Biochemist: We have an antibody Fv facing the nodulation protein NolA from Actinomycetes, possibly just one domain of it.

The target sequence is: MEQPEEPRWSIGELASATGVTVRALHHYDSIGLLHASGRTAAGHRRYTEPDLRRLYSIRTLRSLGVPLAEIAPVLDQAD

The starting design is: VH: QVQLQESGPGLVAPSQSLSITCTVSGFKLGFFVLNWVRQPPGKGLEWLGMILLTGTTRYNSALKSRLSISKDNSKSQVFLKMNSLHTDDTARYYCARGLGGNIAYWGQGTTVTVSS VL: DIVLTQSPASLSASVGETVTITCRASGNIIHELAWYQQKQGKSPQLLVYYGKFLFDGVPSRFSGSGSGTQYSLKINSLQPDDFGSYYCQHLDTEYTFGGGTKLEIK

Computed backbone of the complex, before any changes:
């Protein structure tokens, strides 16, 4: 219960802020690359600051040409 | 603990080649992007290039005809080679680890002087 | 290619002051901007990444902000240890550093 006033973003806000499409975010969720850390009572995804940092890392590695399938293992090995 | 240490020749004559080795510890090279950055005396930072976790390299477009980056994951080493040296290549050379768009861990750097 | 222009190139300030350093990009950046501190004779150290996140161990008196083409690093209540050079950096197909801002004690 309680909860902190930690910033949280909707999937649309996250997409707008990062330039990653909502469809891509759904795909990342479906393959286990990036899950929303929370949900609203209505079930809508909510993303936290760590989720946003992970998404920026995904975007950067993709832009450098790292295949999508290789990104999750790489990020999970980082400190 | 993440560490990077550069080892280079110190003094090199113009027109010759520079070779620097970066030895890393505390992480596996195969999971990170490694960068080379240099800094001429009294001047700013200049990115030279990187080697991706996949082994693919990217270089500063102004210098790429003279640069070669490679690595040996089993030896935890990354290598920089620069050909056709000029006195303007005198600088402190750093290797540095990135993940995504940041460069969080830097070596101490090694100074290379290009002089007759 | 994105070009980063830092301003001011140099600045003098006293301990306890608040200063702001800016980095202007030649085209829109989607938060791929980092700030580094370099003390004389030392390696650069990451302060801020993705425009606003503080790296581990960086004091909260440092903060990054901005979006699009305009980014800033703010240092509240300067300490003696804060004097040195500051660089912004962007990644696109290449890493690009700004020209640097030298912060000197007054």
């Amino acid at each position: 219960m309680e909860q902190p006033e930690e910033p949280r973003w909707s999937i649309g806000e996250l997409a707008s802020a990062t330039g990653v499409t909502v469809r891509a975010l759904h795909h990342y969720d479906s393959i286990g690359l990036l899950h929303a850390s929370g949900r609203t009572a209505a079930g809508h995804r909510r993303y936290t600051e760590p989720d946003l940092r992970r998404l920026y890392s995904i975007r950067t590695l993709r832009s450098l040409g790292v295949p999508l399938a290789e990104i999750a293992p790489v990020l999970d090995q980082a400190d | 603990q993440v560490q990077l240490q550069e080892s280079g020749p110190g003094l090199v004559a113009p027109s010759q080649s520079l070779s620097i080795t970066c030895t890393v510890s505390g992480f596996k090279l195969g999971f990170f992007v490694l960068n080379w950055v240099r800094q001429p005396p009294g001047k700013g930072l200049e990115w030279l290039g990187m080697i991706l976790l996949t082994g693919t390299t990217r270089y500063n477009s102004a210098l790429k005809s003279r640069l070669s980056i490679s690595k040996d994951n089993s030896k935890s080493q990354v290598f920089l080679k620069m050909n056709s040296l000029h006195t303007d290549d005198t600088a402190r050379y750093y290797c540095a680890r990135g993940l995504g768009g940041n460069i969080a861990y830097w070596g101490q750097g090694t100074t290379v002087t290009v002089s007759s | 290619d994105i070009v980063l222009t830092q301003s001011p190139a140099s600045l003098s300030a006293s301990v306890g002051e608040t200063v702001t350093i800016t980095c202007r990009a030649s085209g829109n950046i989607i938060h791929e901007l980092a700030w580094y501190q370099q003390k004389q004779g030392k390696s650069p150290q990451l302060l801020v990444y993705y425009g606003k996140f503080l790296f581990d161990g960086v004091p909260s008196r440092f903060s990054g902000s901005g979006s699009g083409t305009q980014y800033s690093l703010k240092i509240n209540s300067l300490q003696p240890d804060d004097f040195g050079s500051y660089y912004c950096q962007h990644l696109d197909t290449e890493y690009t550093f700004g020209g640097g801002t030298k912060l000197e004690i007054k």

How does it sit?

Structural biologist: Numbering each chain sequentially, the light chain lies along the target helix bearing R53, Y56, R59 and T60. The heavy chain covers target L64 and the stretch from V74 to D79, where heavy R97 forms a salt bridge. All structures and binding outcomes here are computed, with no measured affinities behind them.

Biochemist: Suppose we introduce H to N at light position 31. What happens to binding?

Structural biologist: Predicted binding decreases. Light H31 rests against target Y56, whereas the asparagine variant cannot be placed with confidence. Ring-to-ring packing may matter here, though the uncertain structure makes that tentative. The starting design remains the running best.

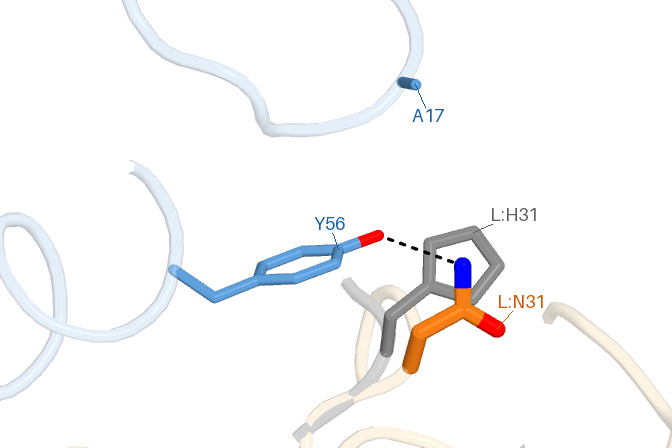
H to N at light position 31, with the old side chain gray, the new one orange, and target A17 and Y56 blue. Here and below, any dashes link polar atoms that lie close in one sampled model; the description keeps to bonds found in a majority of the models.

Biochemist: Does G to S at heavy position 101 compromise recognition?

Structural biologist: No, predicted recognition is essentially unaffected. The glycine grazes target T60, and serine finds no lasting partner. Heavy L99 picks up target T60 and L61 while heavy L52 loses target L64, perhaps an even trade. Glycine stays.

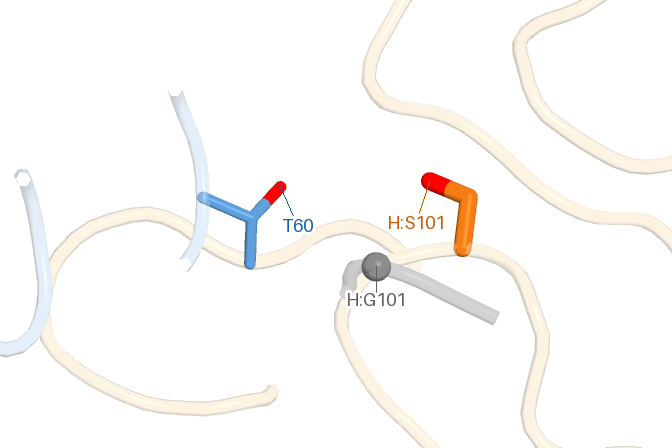
G to S at heavy position 101, with target T60.

Biochemist: Say we combine F to N at heavy position 31 with G to A at heavy position 101. Gain, loss, or no real change?

Structural biologist: A predicted gain. Heavy N31 lies against target Q77, as the phenylalanine does, and heavy A101 now presses on target T60 and L61. Light D92 and T93 engage target S63, and light Y95 replaces heavy R58 and light L91 in packing against target L64. A methyl group plausibly suits the T60 and L61 patch better than bare glycine or polar serine, but neither substitution can be credited alone. Both enter the running best.

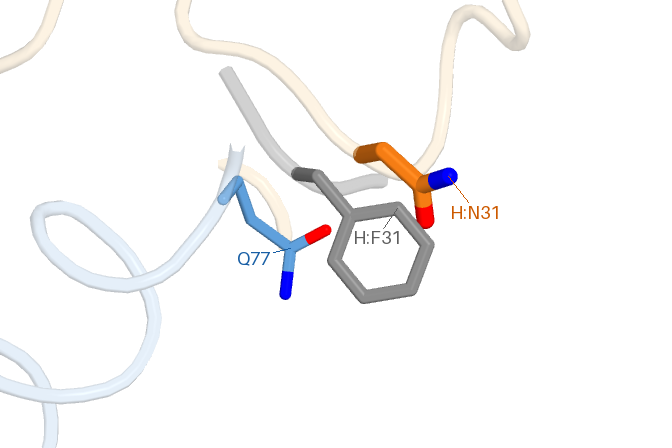
F to N at heavy position 31, with target Q77 and the old binder laid onto the new pose.

Biochemist: What's the effect of I to D at light position 30?

Structural biologist: Positive, by prediction. Isoleucine leans on target T18 and R59. Aspartate gives up that packing, keeps the backbone hydrogen bond to target R59 and adds a salt bridge to it. Pairing the charges seems to outweigh the losses, which include light Y50's hydrogen bond to target S57 and light T93's contact with target S63. Light D30 is carried forward.

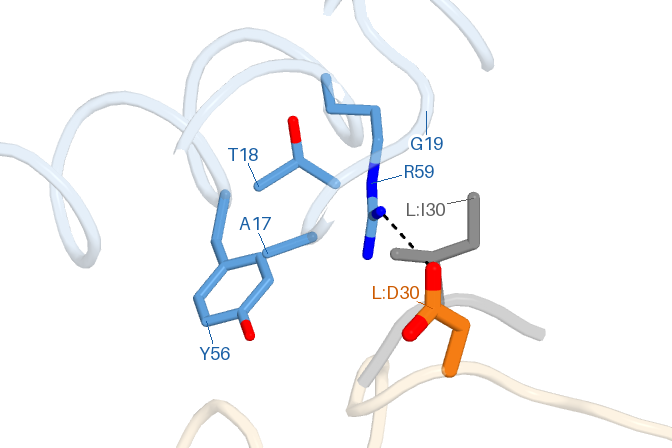
I to D at light position 30, with target T18, Y56 and R59.

Biochemist: How does binding shift, if at all, with L to I at heavy position 53?

Structural biologist: It shifts sharply downward in the prediction. Leucine reaches target E70 and V74, while isoleucine keeps only V74. Branching next to the backbone may fit this loop poorly, but the contacts alone don't explain so large a drop. Leucine stays.

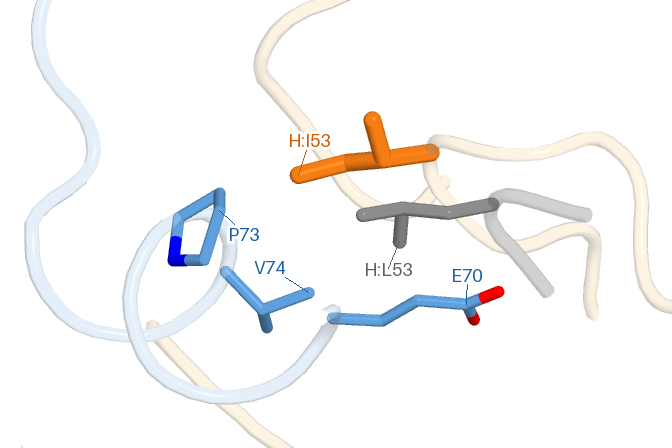
L to I at heavy position 53, with target E70, P73 and V74.

Biochemist: Characterise the outcome of D to Y at light position 92.

Structural biologist: Impaired binding, as modelled. In the running best, the aspartate only brushes target S63 and L64. Tyrosine makes no stable contact, and heavy A101 loses target L61, so the bulky ring may disturb the fit indirectly. We keep aspartate.

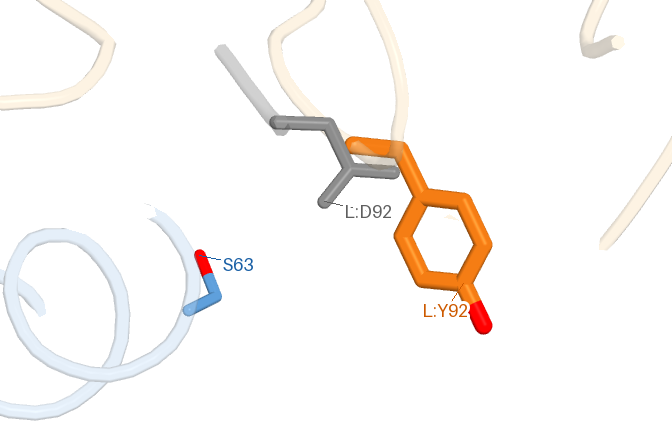
D to Y at light position 92, with target S63.

Biochemist: What happens if we introduce L to S at light position 91?

Structural biologist: Computed binding decreases. Leucine sits against target T60, and the small, polar serine loses that contact. Heavy L99 gains target S57, T60 and L61, but heavy A101, F32 and L52 lose target T60, Q77 and V66, respectively. The leucine probably helps seat the wider interface, and it stays.

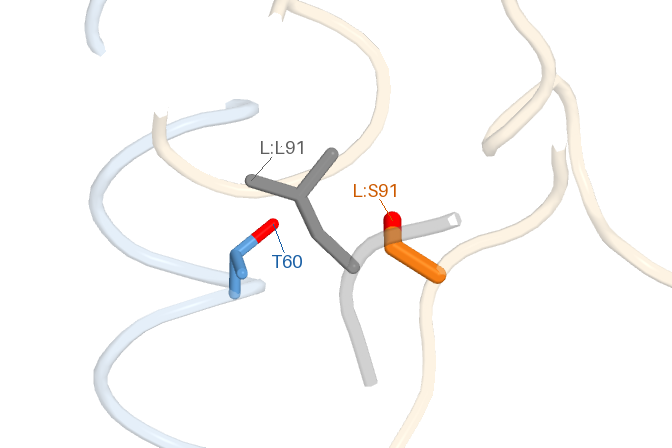
L to S at light position 91, with target T60.

Biochemist: Does L to R at heavy position 99 compromise recognition?

Structural biologist: No, recognition is predicted to improve. In the running best this leucine has no consistent partner, whereas arginine forms a salt bridge with target D79. Heavy Y105 also packs against that aspartate and hydrogen-bonds to it. These gains apparently outweigh having negatively charged light D56 near it too. Heavy R99 joins the running best.

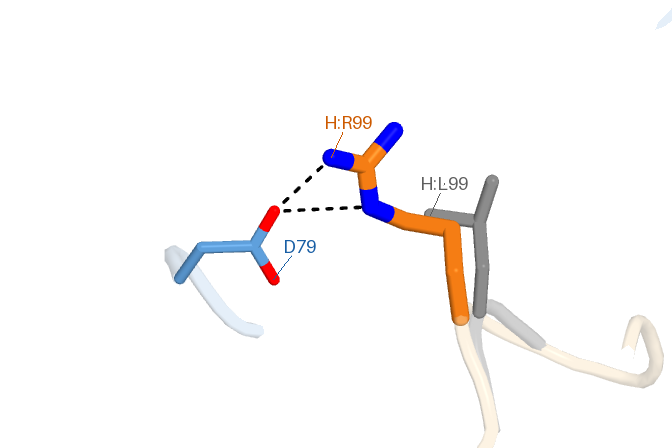
L to R at heavy position 99, with target D79.

Biochemist: Say we pair T to I at heavy position 54 with Y to E at heavy position 105. Gain, loss, or no real change?

Structural biologist: A large predicted loss. Isoleucine turns a glancing contact with target E70 into packing, but glutamate loses the tyrosine's hold on target D79. The salt bridges from heavy R99 to target D79 and light K52 to target E49 also disappear, despite some new packing elsewhere. I suspect the added acid disrupts the network around target D79, though the substitutions aren't separated. Neither is kept.

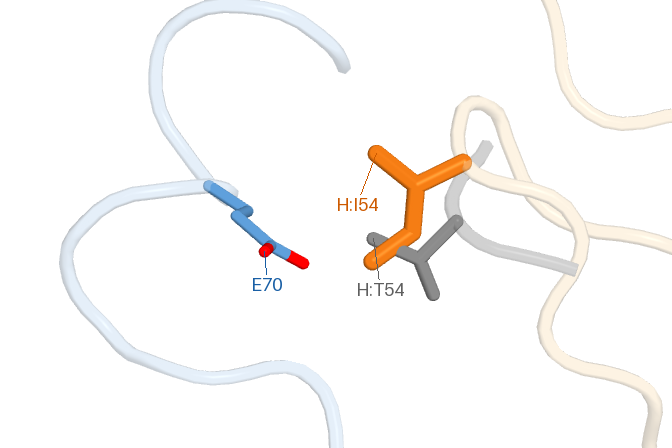
T to I at heavy position 54, with target E70.

Biochemist: What's the effect of D to I at light position 56?

Structural biologist: Neutral, as computed. Isoleucine removes the negative charge near target D79 but makes no lasting contact itself. That repulsion may cost little, and the running best is unchanged.

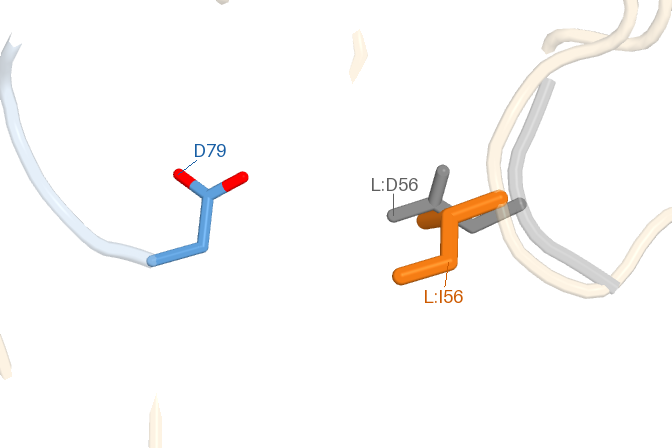
D to I at light position 56, with target D79.

Biochemist: Can you tell me how binding shifts, if at all, with L to P at heavy position 53?

Structural biologist: Predicted binding doesn't appreciably shift. Leucine packs against target V74, which proline only skims. Close packing there thus seems dispensable, suggesting that isoleucine's problem is its particular shape. We retain leucine.

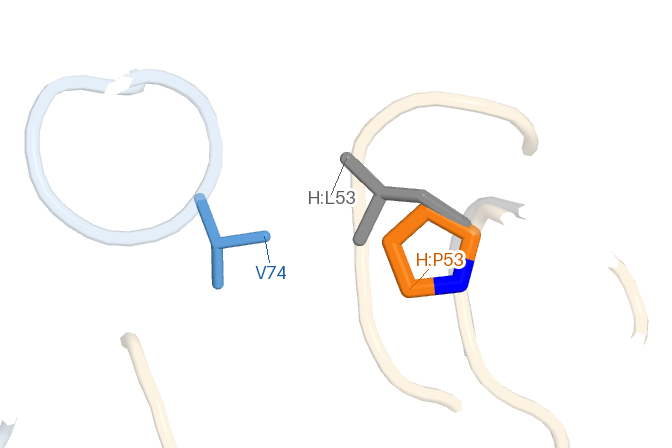
L to P at heavy position 53, with target V74.

Biochemist: Characterise the outcome of K to S at light position 52.

Structural biologist: Impaired binding is predicted. Lysine forms a salt bridge with target E49, while the short, uncharged serine finds no partner. Losing that charge pair is the likely cost, so lysine stays.

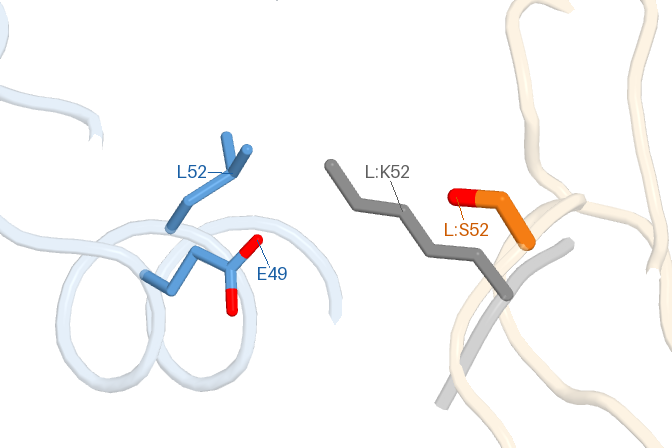
K to S at light position 52, with target E49 and L52.

Biochemist: Suppose we introduce N to D at heavy position 31 and D to Q at light position 56. What happens?

Structural biologist: Modelled binding stays about the same. Heavy N31 packs against target Q77 and hydrogen-bonds to it, whereas aspartate merely grazes target V74 and Q77. Light Q56 removes the like charge beside target D79, but heavy Y105 loses its hydrogen bond there. The effects may be small or may cancel, and neither substitution is kept.

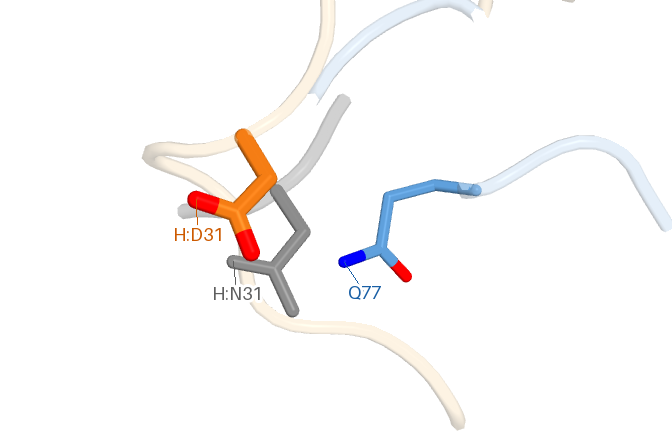
N to D at heavy position 31, with target Q77.

Biochemist: Does V to I at heavy position 33 compromise recognition?

Structural biologist: No, predicted recognition improves. Valine lightly touches target V74, and isoleucine touches target L61 and L64 just as lightly. Meanwhile, light Y50 gains packing against target T60, and light F53 against target E49. The extra carbon may subtly reseat the interface, since its own contacts explain little. Heavy I33 is carried forward.

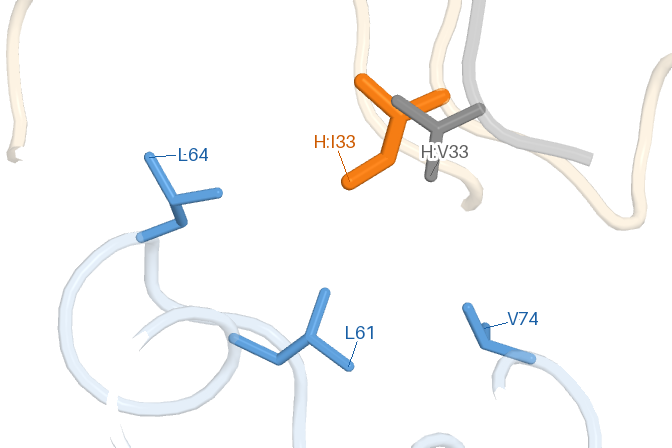
V to I at heavy position 33, with target L61, L64 and V74.

Biochemist: Say we put in E to F at light position 32. Gain, loss, or no real change?

Structural biologist: A predicted loss. Glutamate makes a salt bridge with target R59 and a hydrogen bond to target T60, which phenylalanine trades for packing against target Y56 and R59. Light Y50 swaps its packing on target T60 for hydrogen bonding to S57, light D30 loses its backbone bond to target R59, and light K52 loses its bridge to target E49. Aromatic bulk seems a poor replacement for that polar network, so glutamate stays.

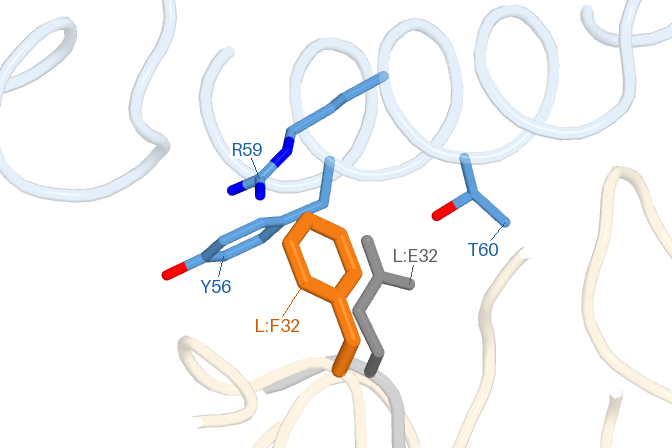
E to F at light position 32, with target Y56, R59 and T60.

Biochemist: Which variant is best overall?

Structural biologist: The one carrying heavy N31, I33, R99 and A101 with light D30. It is predicted to bind far better than the start, and its interface is modelled with confidence.

Its sequence is: VH: QVQLQESGPGLVAPSQSLSITCTVSGFKLGNFILNWVRQPPGKGLEWLGMILLTGTTRYNSALKSRLSISKDNSKSQVFLKMNSLHTDDTARYYCARGRGANIAYWGQGTTVTVSS VL: DIVLTQSPASLSASVGETVTITCRASGNIDHELAWYQQKQGKSPQLLVYYGKFLFDGVPSRFSGSGSGTQYSLKINSLQPDDFGSYYCQHLDTEYTFGGGTKLEIK

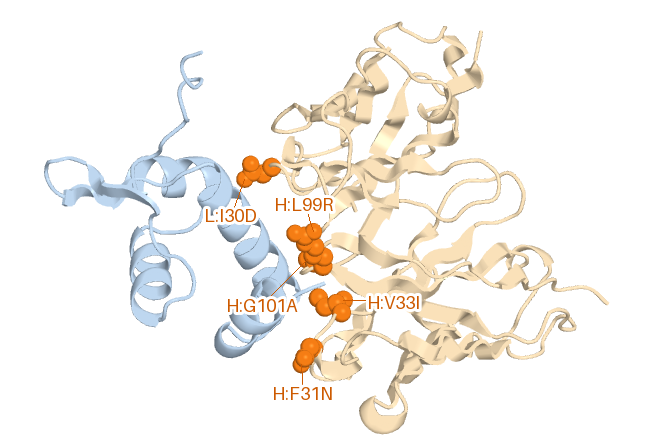
The final complex, with the target pale blue, the binder pale orange and side chains that differ from the start as orange spheres.

Biochemist: So what does this target want from a binder?

Structural biologist: The predictions favor complementary charges: acids at light 30 and 32 for target R59, lysine at light 52 for target E49, and arginines at heavy 97 and 99, supported by heavy Y105, for target D79. They also favor histidine at light 31 against target Y56, leucine at light 91, and nonpolar side chains near target T60, L61 and L64. Those include isoleucine at heavy 33 and alanine at heavy 101, though the alanine's benefit is seen only alongside heavy N31.

Light 56 appears tolerant, and heavy 53 accepts proline but not isoleucine. The predictions argue against tyrosine at light 92, probably against an acid at heavy 105, and against giving up a salt bridge for either aromatic bulk or a small neutral side chain.